# Side-chain replacements in a minibinder for a Panicum thioredoxin domain

The target was a thioredoxin domain-containing protein from Panicum.

Target sequence: MGCCGSSAVDAEEHLDYSAGKVTIIPDLKCWERKLDEANELGQTVVVKFSATWCGPCRNAAPLFAELSLKHSDLVFVSIDVDELPELVTQFDIRATPTFIFMRDKKEIDKLVGGNQEDLQRKFDPYCQEK

Starting binder sequence: LEEEVRRILREELRGYRWRILKVLELPGGTYEYFIDVPDKPDAVLLVRFNPLDPNWRREIRRQVREFLAQ

In silico complex, binder last:
């Protein structure tokens, strides 16, 4: 029974991903399976570390979902820091939200905080600035 | 422990409004404090430390200072 293959929309959430294709990762088994699947397809995974009680996390959720549709070649996942503290430790998360970009099961980039312009800029190389 | 953590937070966040949103105690004795700082609206601060580490107070100070520098 593959929990990572389920609907991306949570039935009870303050984090609204309903506009997109964001996968909620409920446990380490699903995390590992999702990374394996993405690696087999050569896909970058964009990981949002969040919590439902975190205001900036809620504010960033709709844009994250929108980006998942615009960049359908990437895999977008959400990790609840209350449910998966092992990953919080692994990636040394010091603020929420934090976005980790992964390729080949390795972190390749990191964005701390939910500033929407900064988040959009990560996906638009022609808008890079100093 | 809570009173000492709050004392350190008052010192390091002097001049900022702040409040503790959540505290988790993890297996092994590590604590996670999630702190709202309204003047830093893009993120909630996460301070992680273990009181069994003799440097735990220094760790809290370092993590708060790093957050404020961002």

All structures and binding effects described here were computed predictions, not laboratory measurements.

## Step 1: Leu45 and Arg48

Replacing binder Leu45 and Arg48 with Phe gave a much poorer predicted binder. Arg48 had formed a salt bridge with target Asp92, hydrogen bonded to the Ile93 backbone and rested against Val88. Phe only grazed these residues, and binder Val44 also lost its packing with target Pro56. Position 45 was peripheral before and after, so losing arginine's polar bonds was the likelier cause.

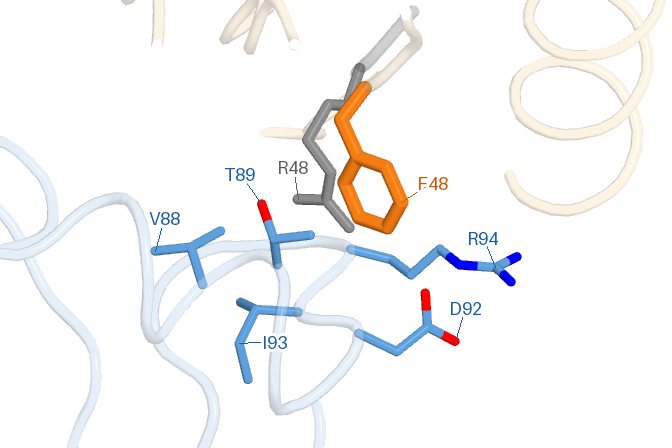
Binder Arg48 to Phe near target Val88, Asp92 and Ile93, with the old side chain gray, the new one orange and target residues blue. The close-ups each come from a single predicted structure, whose polar contacts are dashed; the description keeps to bonds found in a majority of the models.

## Step 2: Phe34 and Gln70

With Phe34 and Gln70 both changed to Trp, the modelled interaction got weaker. Trp34 still covered target Trp53 and Val81 and also reached Thr96, while Trp70 turned a faint contact with target Val112 into packing on Val112 and Arg94. However, binder Arg48 lost its salt bridge to target Asp92. The bulky rings may have shifted the fit.

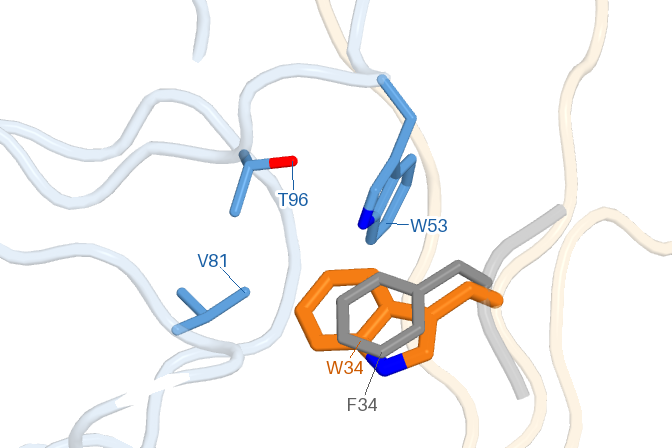
Binder Phe34 to Trp beside target Trp53, Val81 and Thr96.

## Step 3: Leu46 and Arg48

Leu46 to Glu with Arg48 to Trp was predicted to be severely damaging. Neither new residue could be placed reliably. Leu46, on the binder's third strand, had lain against target Ile93 and Arg94 and made a backbone hydrogen bond with Arg94. Putting a charge there while removing arginine's polar bonds probably undermined this whole stretch.

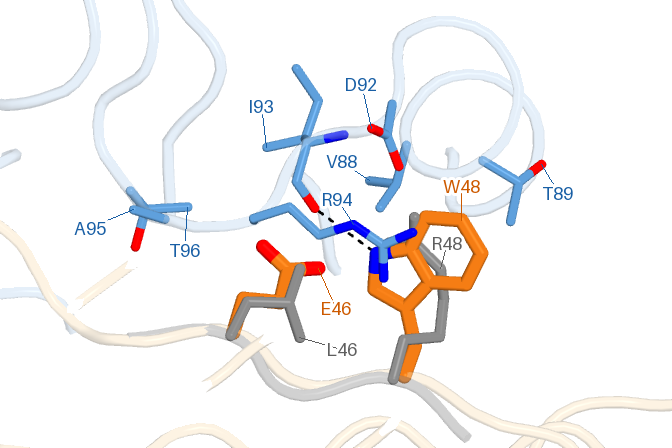
Binder Leu46 to Glu and Arg48 to Trp near target Val88, Asp92, Ile93 and Arg94.

## Step 4: Lys22 and Ala43

The pair Lys22 to Ile and Ala43 to Thr was expected to reduce affinity sharply, and the bound arrangement became uncertain. Lys22, on the first strand, had packed on target Trp53 and paired with Asp82, a salt bridge Ile could not make. Ala43 had sat loosely near target Pro56, Thr96 and Gly113, where a branched side chain might also have fitted badly.

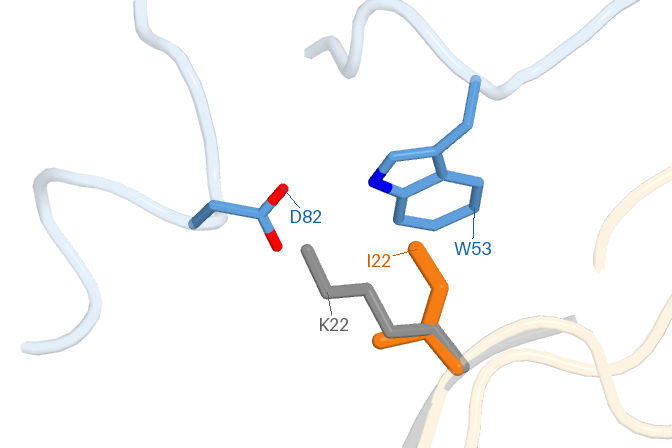
Binder Lys22 to Ile near target Trp53 and Asp82, with the variant superimposed on the parent's pose.

## Step 5: Asp42 and Phe67

Changing Asp42 to Glu and Phe67 to Tyr was predicted to diminish binding. Glu42 preserved the loop's backbone hydrogen bond to target Gly114 and its packing on Asn115. Tyr67, in the second helix, gave up only a faint contact with target Ala95. Such small differences did not explain the decline.

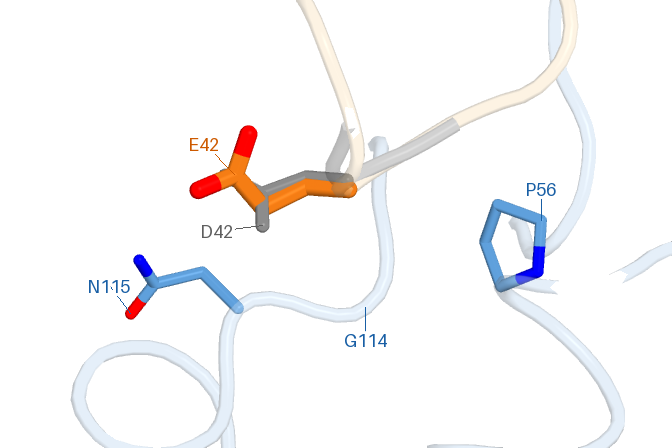
Binder Asp42 to Glu beside target Pro56, Gly114 and Asn115.

## Step 6: Pro41 and Arg62

Pro41 to Tyr together with Arg62 to Ile made a poorer predicted binder. Neither new residue consistently touched the target. Removing Arg62 ended a like-charge approach to target Arg94, but binder Arg48 lost its bridge to Asp92, while gaining a bond to the target's Pro85 backbone. Pro41 had only brushed target Pro56, so its value may have been in stiffening the loop.

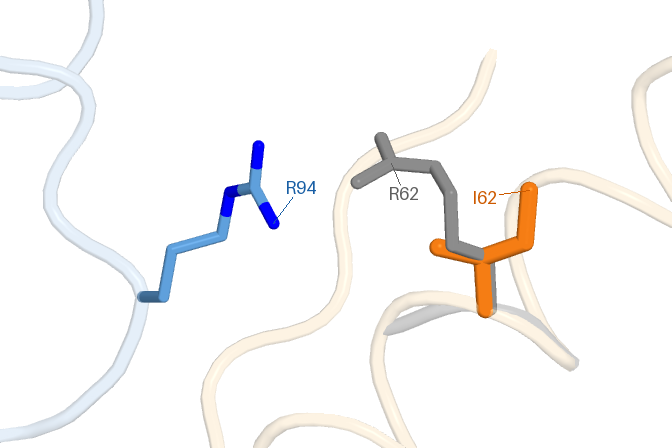
Binder Arg62 to Ile near target Arg94.

## Step 7: Asp42 and Arg62

The modelled interaction became far weaker with Asp42 to Pro and Arg62 to Leu. Pro42 kept the backbone bond to target Gly114 and packed on Gly114 and Pro56, but left Asn115. Leu62 made no lasting contact. Proline may have constrained the loop unfavorably, although the contacts hardly accounted for so large a loss.

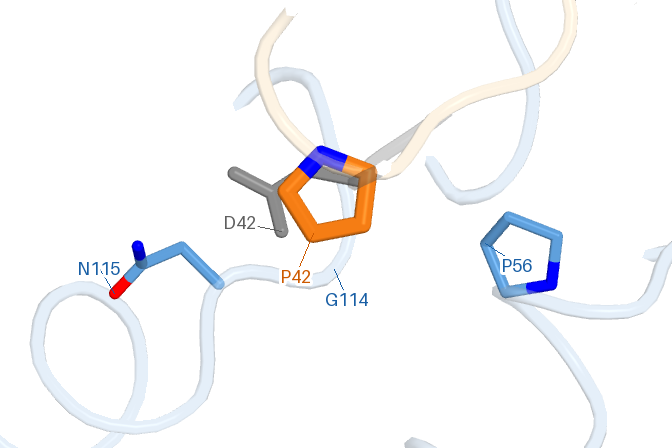
Binder Asp42 to Pro beside target Pro56, Gly114 and Asn115.

## Step 8: Asp42 and Val44

Asp42 to Ser and Val44 to Ile were predicted to be tolerated, with little net change. Ser42 retained the contacts with target Gly114 and Asn115. Ile44 kept valine's packing on target Cys54 and Pro56 and its backbone bond to Thr96, and added Trp53, while binder Arg48 lost its salt bridge. Position 42 apparently did not require a charge. The parent sequence, still the starting design, was retained.

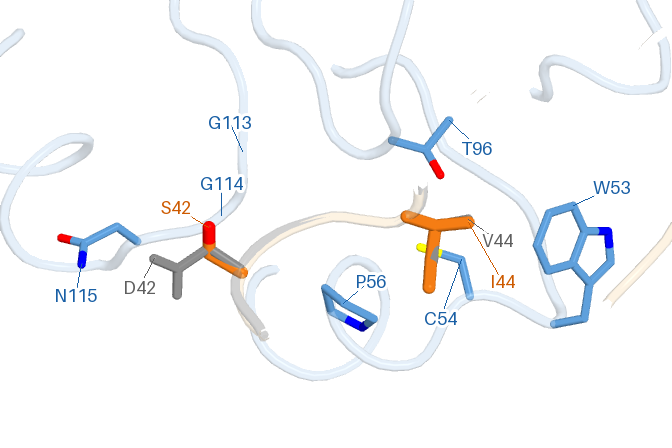
Binder Asp42 to Ser and Val44 to Ile near target Trp53, Cys54, Pro56, Thr96, Gly114 and Asn115.

## Step 9: Lys22 and Arg62

Lys22 to Arg combined with Arg62 to Ile was expected to enhance affinity, and both entered the parent sequence. Arg22 had the same partners as lysine, target Trp53 and Asp82, but its flat guanidinium group may have suited an aromatic ring and a carboxylate better. Ile62 removed a positive charge near target Arg94, and binder Gln70 settled against target Val112. Neither replacement was tested alone, so the credit could not be divided.

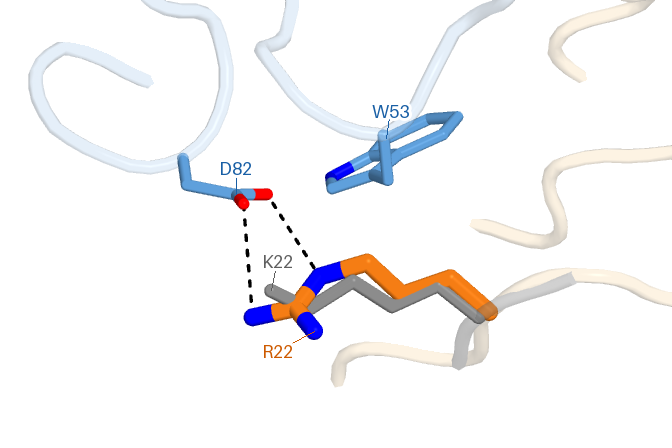
Binder Lys22 to Arg beside target Trp53 and Asp82.

## Step 10: Phe34 and Leu45

Replacing Phe34 with Asp and Leu45 with Gln was predicted to diminish binding drastically. No dependable binding geometry emerged. Phe34, on the second strand, had covered target Trp53 and Val81, a nonpolar surface ill suited to a small acid. Leu45 had scarcely reached target Arg94, though a polar residue there could have disturbed the binder's own packing.

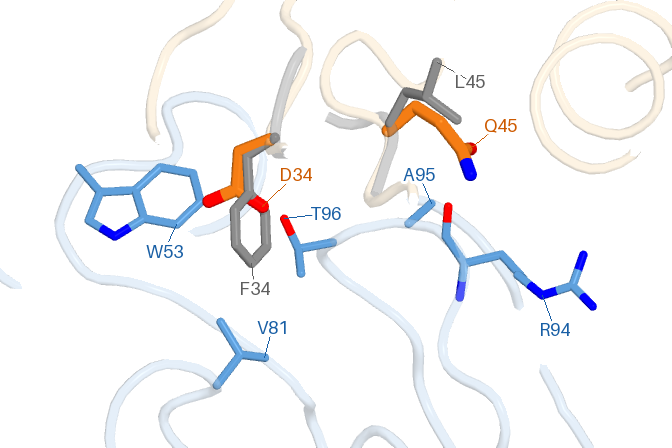
Binder Phe34 to Asp and Leu45 to Gln near target Trp53, Val81 and Arg94, with the variant overlaid on the parent's pose.

## Step 11: Leu24 and Ala43

Leu24 to Met and Ala43 to Gln left predicted affinity about level, and neither was kept. Met24 firmed up a marginal contact with target Asp82, and Gln43 packed on target Ala95 and Gly113, which alanine had only skimmed. Binder Asp42 gained packing on target Gly114, whereas Phe67 lost it on Ala95. Filling these spaces brought no evident net benefit.

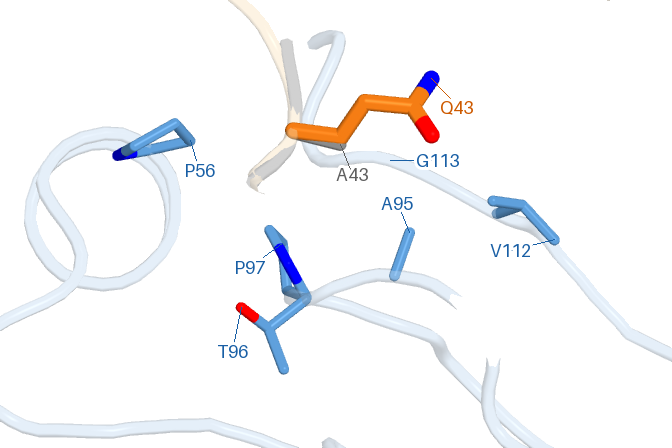
Binder Ala43 to Gln near target Pro56, Ala95, Thr96 and Gly113.

## Step 12: Thr30 and Glu32

Thr30 to Asn with Glu32 to His produced a better predicted binder, which became the parent sequence. Position 30 had no persistent target contact in either form. Glu32 had just reached target Val88, whereas His32 packed against both Pro85 and Val88. A ring plausibly suited this nonpolar helical patch better than a carboxylate, though an indirect contribution from Asn30 remained possible.

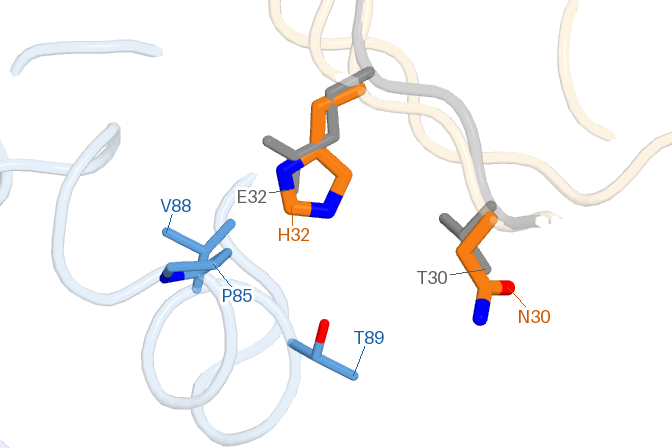
Binder Thr30 to Asn and Glu32 to His near target Pro85, Val88 and Thr89.

## Step 13: Arg22 and His32

Arg22 to Lys with His32 to Arg was predicted to be damaging. Lys22 maintained the contacts with target Trp53 and Asp82. Arg32 still packed on target Pro85 and Val88 and added hydrogen bonds to Thr89 and the Pro85 backbone. Binder Arg48, however, lost its bond to the target's Ile93 backbone, which may have outweighed the new ones.

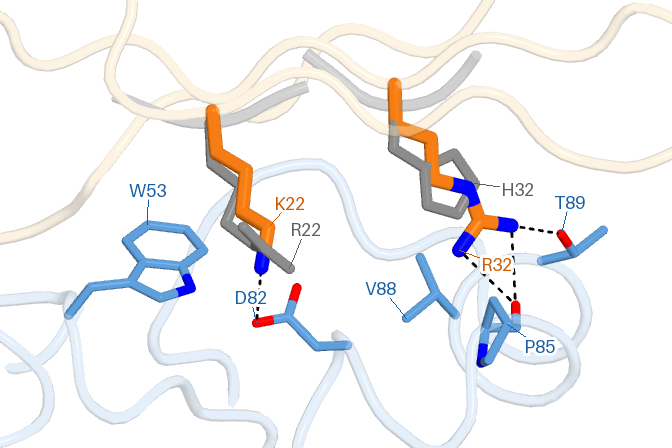
Binder Arg22 to Lys and His32 to Arg near target Trp53, Asp82, Pro85, Val88 and Thr89.

## Step 14: Arg22 and His32

Pairing Arg22 to Lys with His32 to Leu was expected to reduce affinity greatly. Lys22 kept its salt bridge to target Asp82 but no longer packed against it, and Leu32 held target Val88 without Pro85. Binder Arg48 again lost its Ile93 bond, although Leu46 gained packing on target Ala95 and Thr96. Since step 13 also had Lys22, the steeper drop suggested that leucine served position 32 less well than arginine.

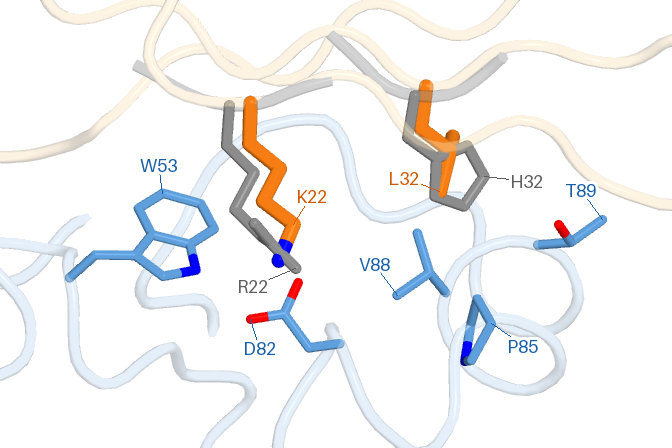
Binder Arg22 to Lys and His32 to Leu near target Trp53, Asp82, Pro85 and Val88.

## Step 15: Phe34 and Leu45

The modelled interaction was essentially unchanged by Phe34 to Tyr and Leu45 to Phe, so the parent sequence stood. Tyr34 preserved the aromatic packing on target Trp53 and Val81, and Phe45 only brushed target Arg94 and Ala95. That Phe45 was accommodated here pointed further toward the Arg48 replacement as the problem in step 1.

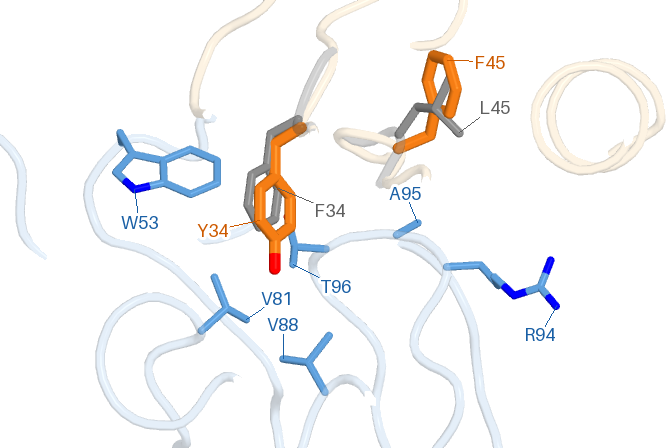
Binder Phe34 to Tyr and Leu45 to Phe near target Trp53, Val81, Arg94 and Ala95.

## Step 16: Arg22 and Val44

A far poorer predicted binder resulted from Arg22 to Glu and Val44 to Leu. Glu22 still lay on target Trp53, but the salt bridge with Asp82 gave way to neighboring negative charges. Leu44 retained valine's contacts and added target Trp53, as Ile had in step 8. The charge reversal was therefore the more likely cause.

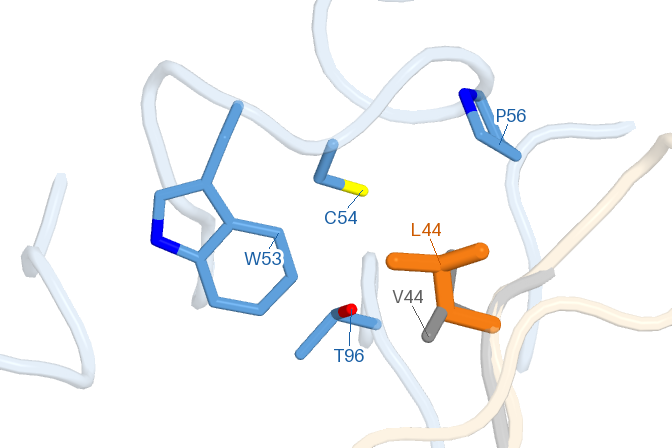
Binder Val44 to Leu beside target Trp53, Cys54, Pro56 and Thr96.

## Step 17: Leu21 and Arg48

Leu21 to Phe and Arg48 to Lys were predicted to diminish binding. Phe21 packed on target Trp53 as leucine had. Lys48 reproduced the bonds to target Asp92 and Ile93 and added packing on Val88, while binder Val44 moved from target Cys54 to Trp53. With so much preserved, the contacts offered no clear explanation.

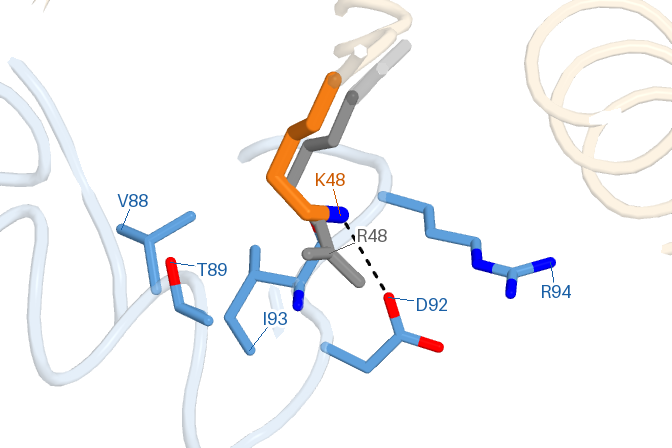
Binder Arg48 to Lys near target Val88, Asp92, Ile93 and Arg94.

## Step 18: Leu24 and Phe34

Leu24 to Ile with Phe34 to Tyr was predicted to be roughly neutral and was not carried forward. Ile24 packed more closely on target Asp82, Tyr34 added target Thr96 to Trp53 and Val81, and binder His32 gained a hydrogen bond to target Thr89. As in step 15, tyrosine seemed an adequate substitute for phenylalanine.

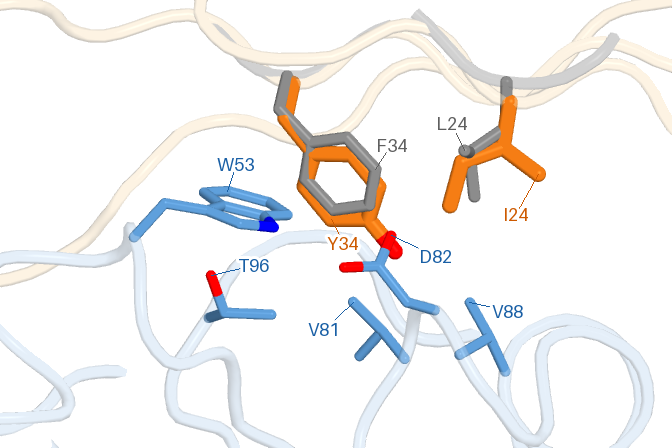
Binder Leu24 to Ile and Phe34 to Tyr near target Trp53, Val81, Asp82 and Thr96.

## Step 19: Asp42 and Phe67

After Asp42 to Ile and Phe67 to Glu, the modelled interaction was weaker. Ile42 kept the backbone bond to target Gly114 but lost both the packing and the hydrogen bond that Asp42 had made with Asn115. Glu67 traded a light touch on target Ala95 for packing on Arg94, without a salt bridge. Losing either the polar loop contact or the helix's aromatic ring could have been responsible.

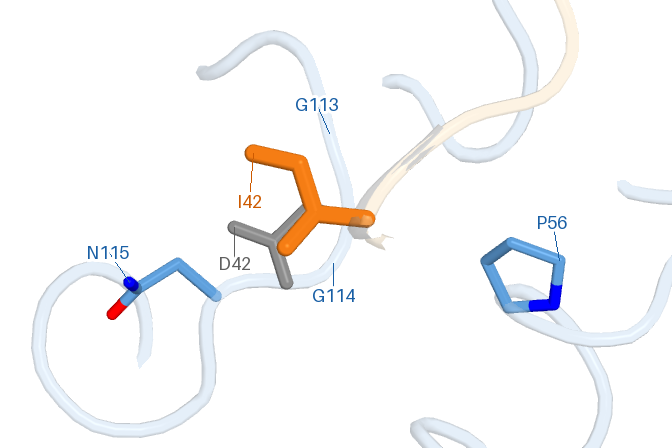
Binder Asp42 to Ile beside target Pro56, Gly114 and Asn115.

## The final design and what the predictions favored

The best design came from step 12 and carried Lys22 to Arg, Thr30 to Asn, Glu32 to His and Arg62 to Ile. It was a much better predicted binder than the start, with a confidently modelled interface.

Final binder sequence: LEEEVRRILREELRGYRWRILRVLELPGGNYHYFIDVPDKPDAVLLVRFNPLDPNWRREIRIQVREFLAQ

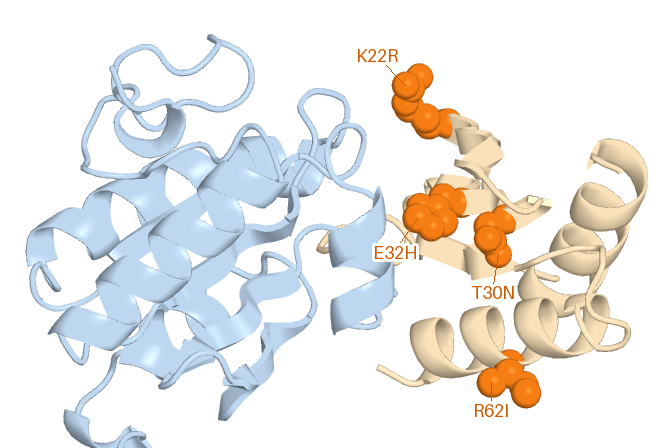
The whole final complex, with the target pale blue, the binder pale orange and side chains that differ from the start as orange spheres.

Because replacements came in pairs, preferences at single positions remained inferences. Around target Trp53, the predictions favored Leu21, an aromatic Phe or Tyr at binder position 34, and a long positive side chain at 22, preferably Arg, to pair with target Asp82. Target Pro85 and Val88 were best served by His32, with binder Leu26 also against Pro85.

Along the target loop from Asp92 to Thr96, the favored arrangement had Val or Ile at binder position 44 and Leu at 46, combining nonpolar packing with backbone hydrogen bonds. Arg48 supplied the polar bonds to target Asp92 and Ile93. Binder Gln63 and Glu66 met target Arg94 and were never varied. Position 42 appeared to suit a small polar residue, Asp or Ser, beside target Gly114 and Asn115.

The predictions disfavored variants with acids at binder positions 22, 34 or 46, aromatics at 48, leucine at 32, or proline or isoleucine at 42. Extra bulk and added contacts often brought no gain, so the favored approach was to preserve the charge pairs and backbone bonds while fitting side chains closely to the target's nonpolar patches.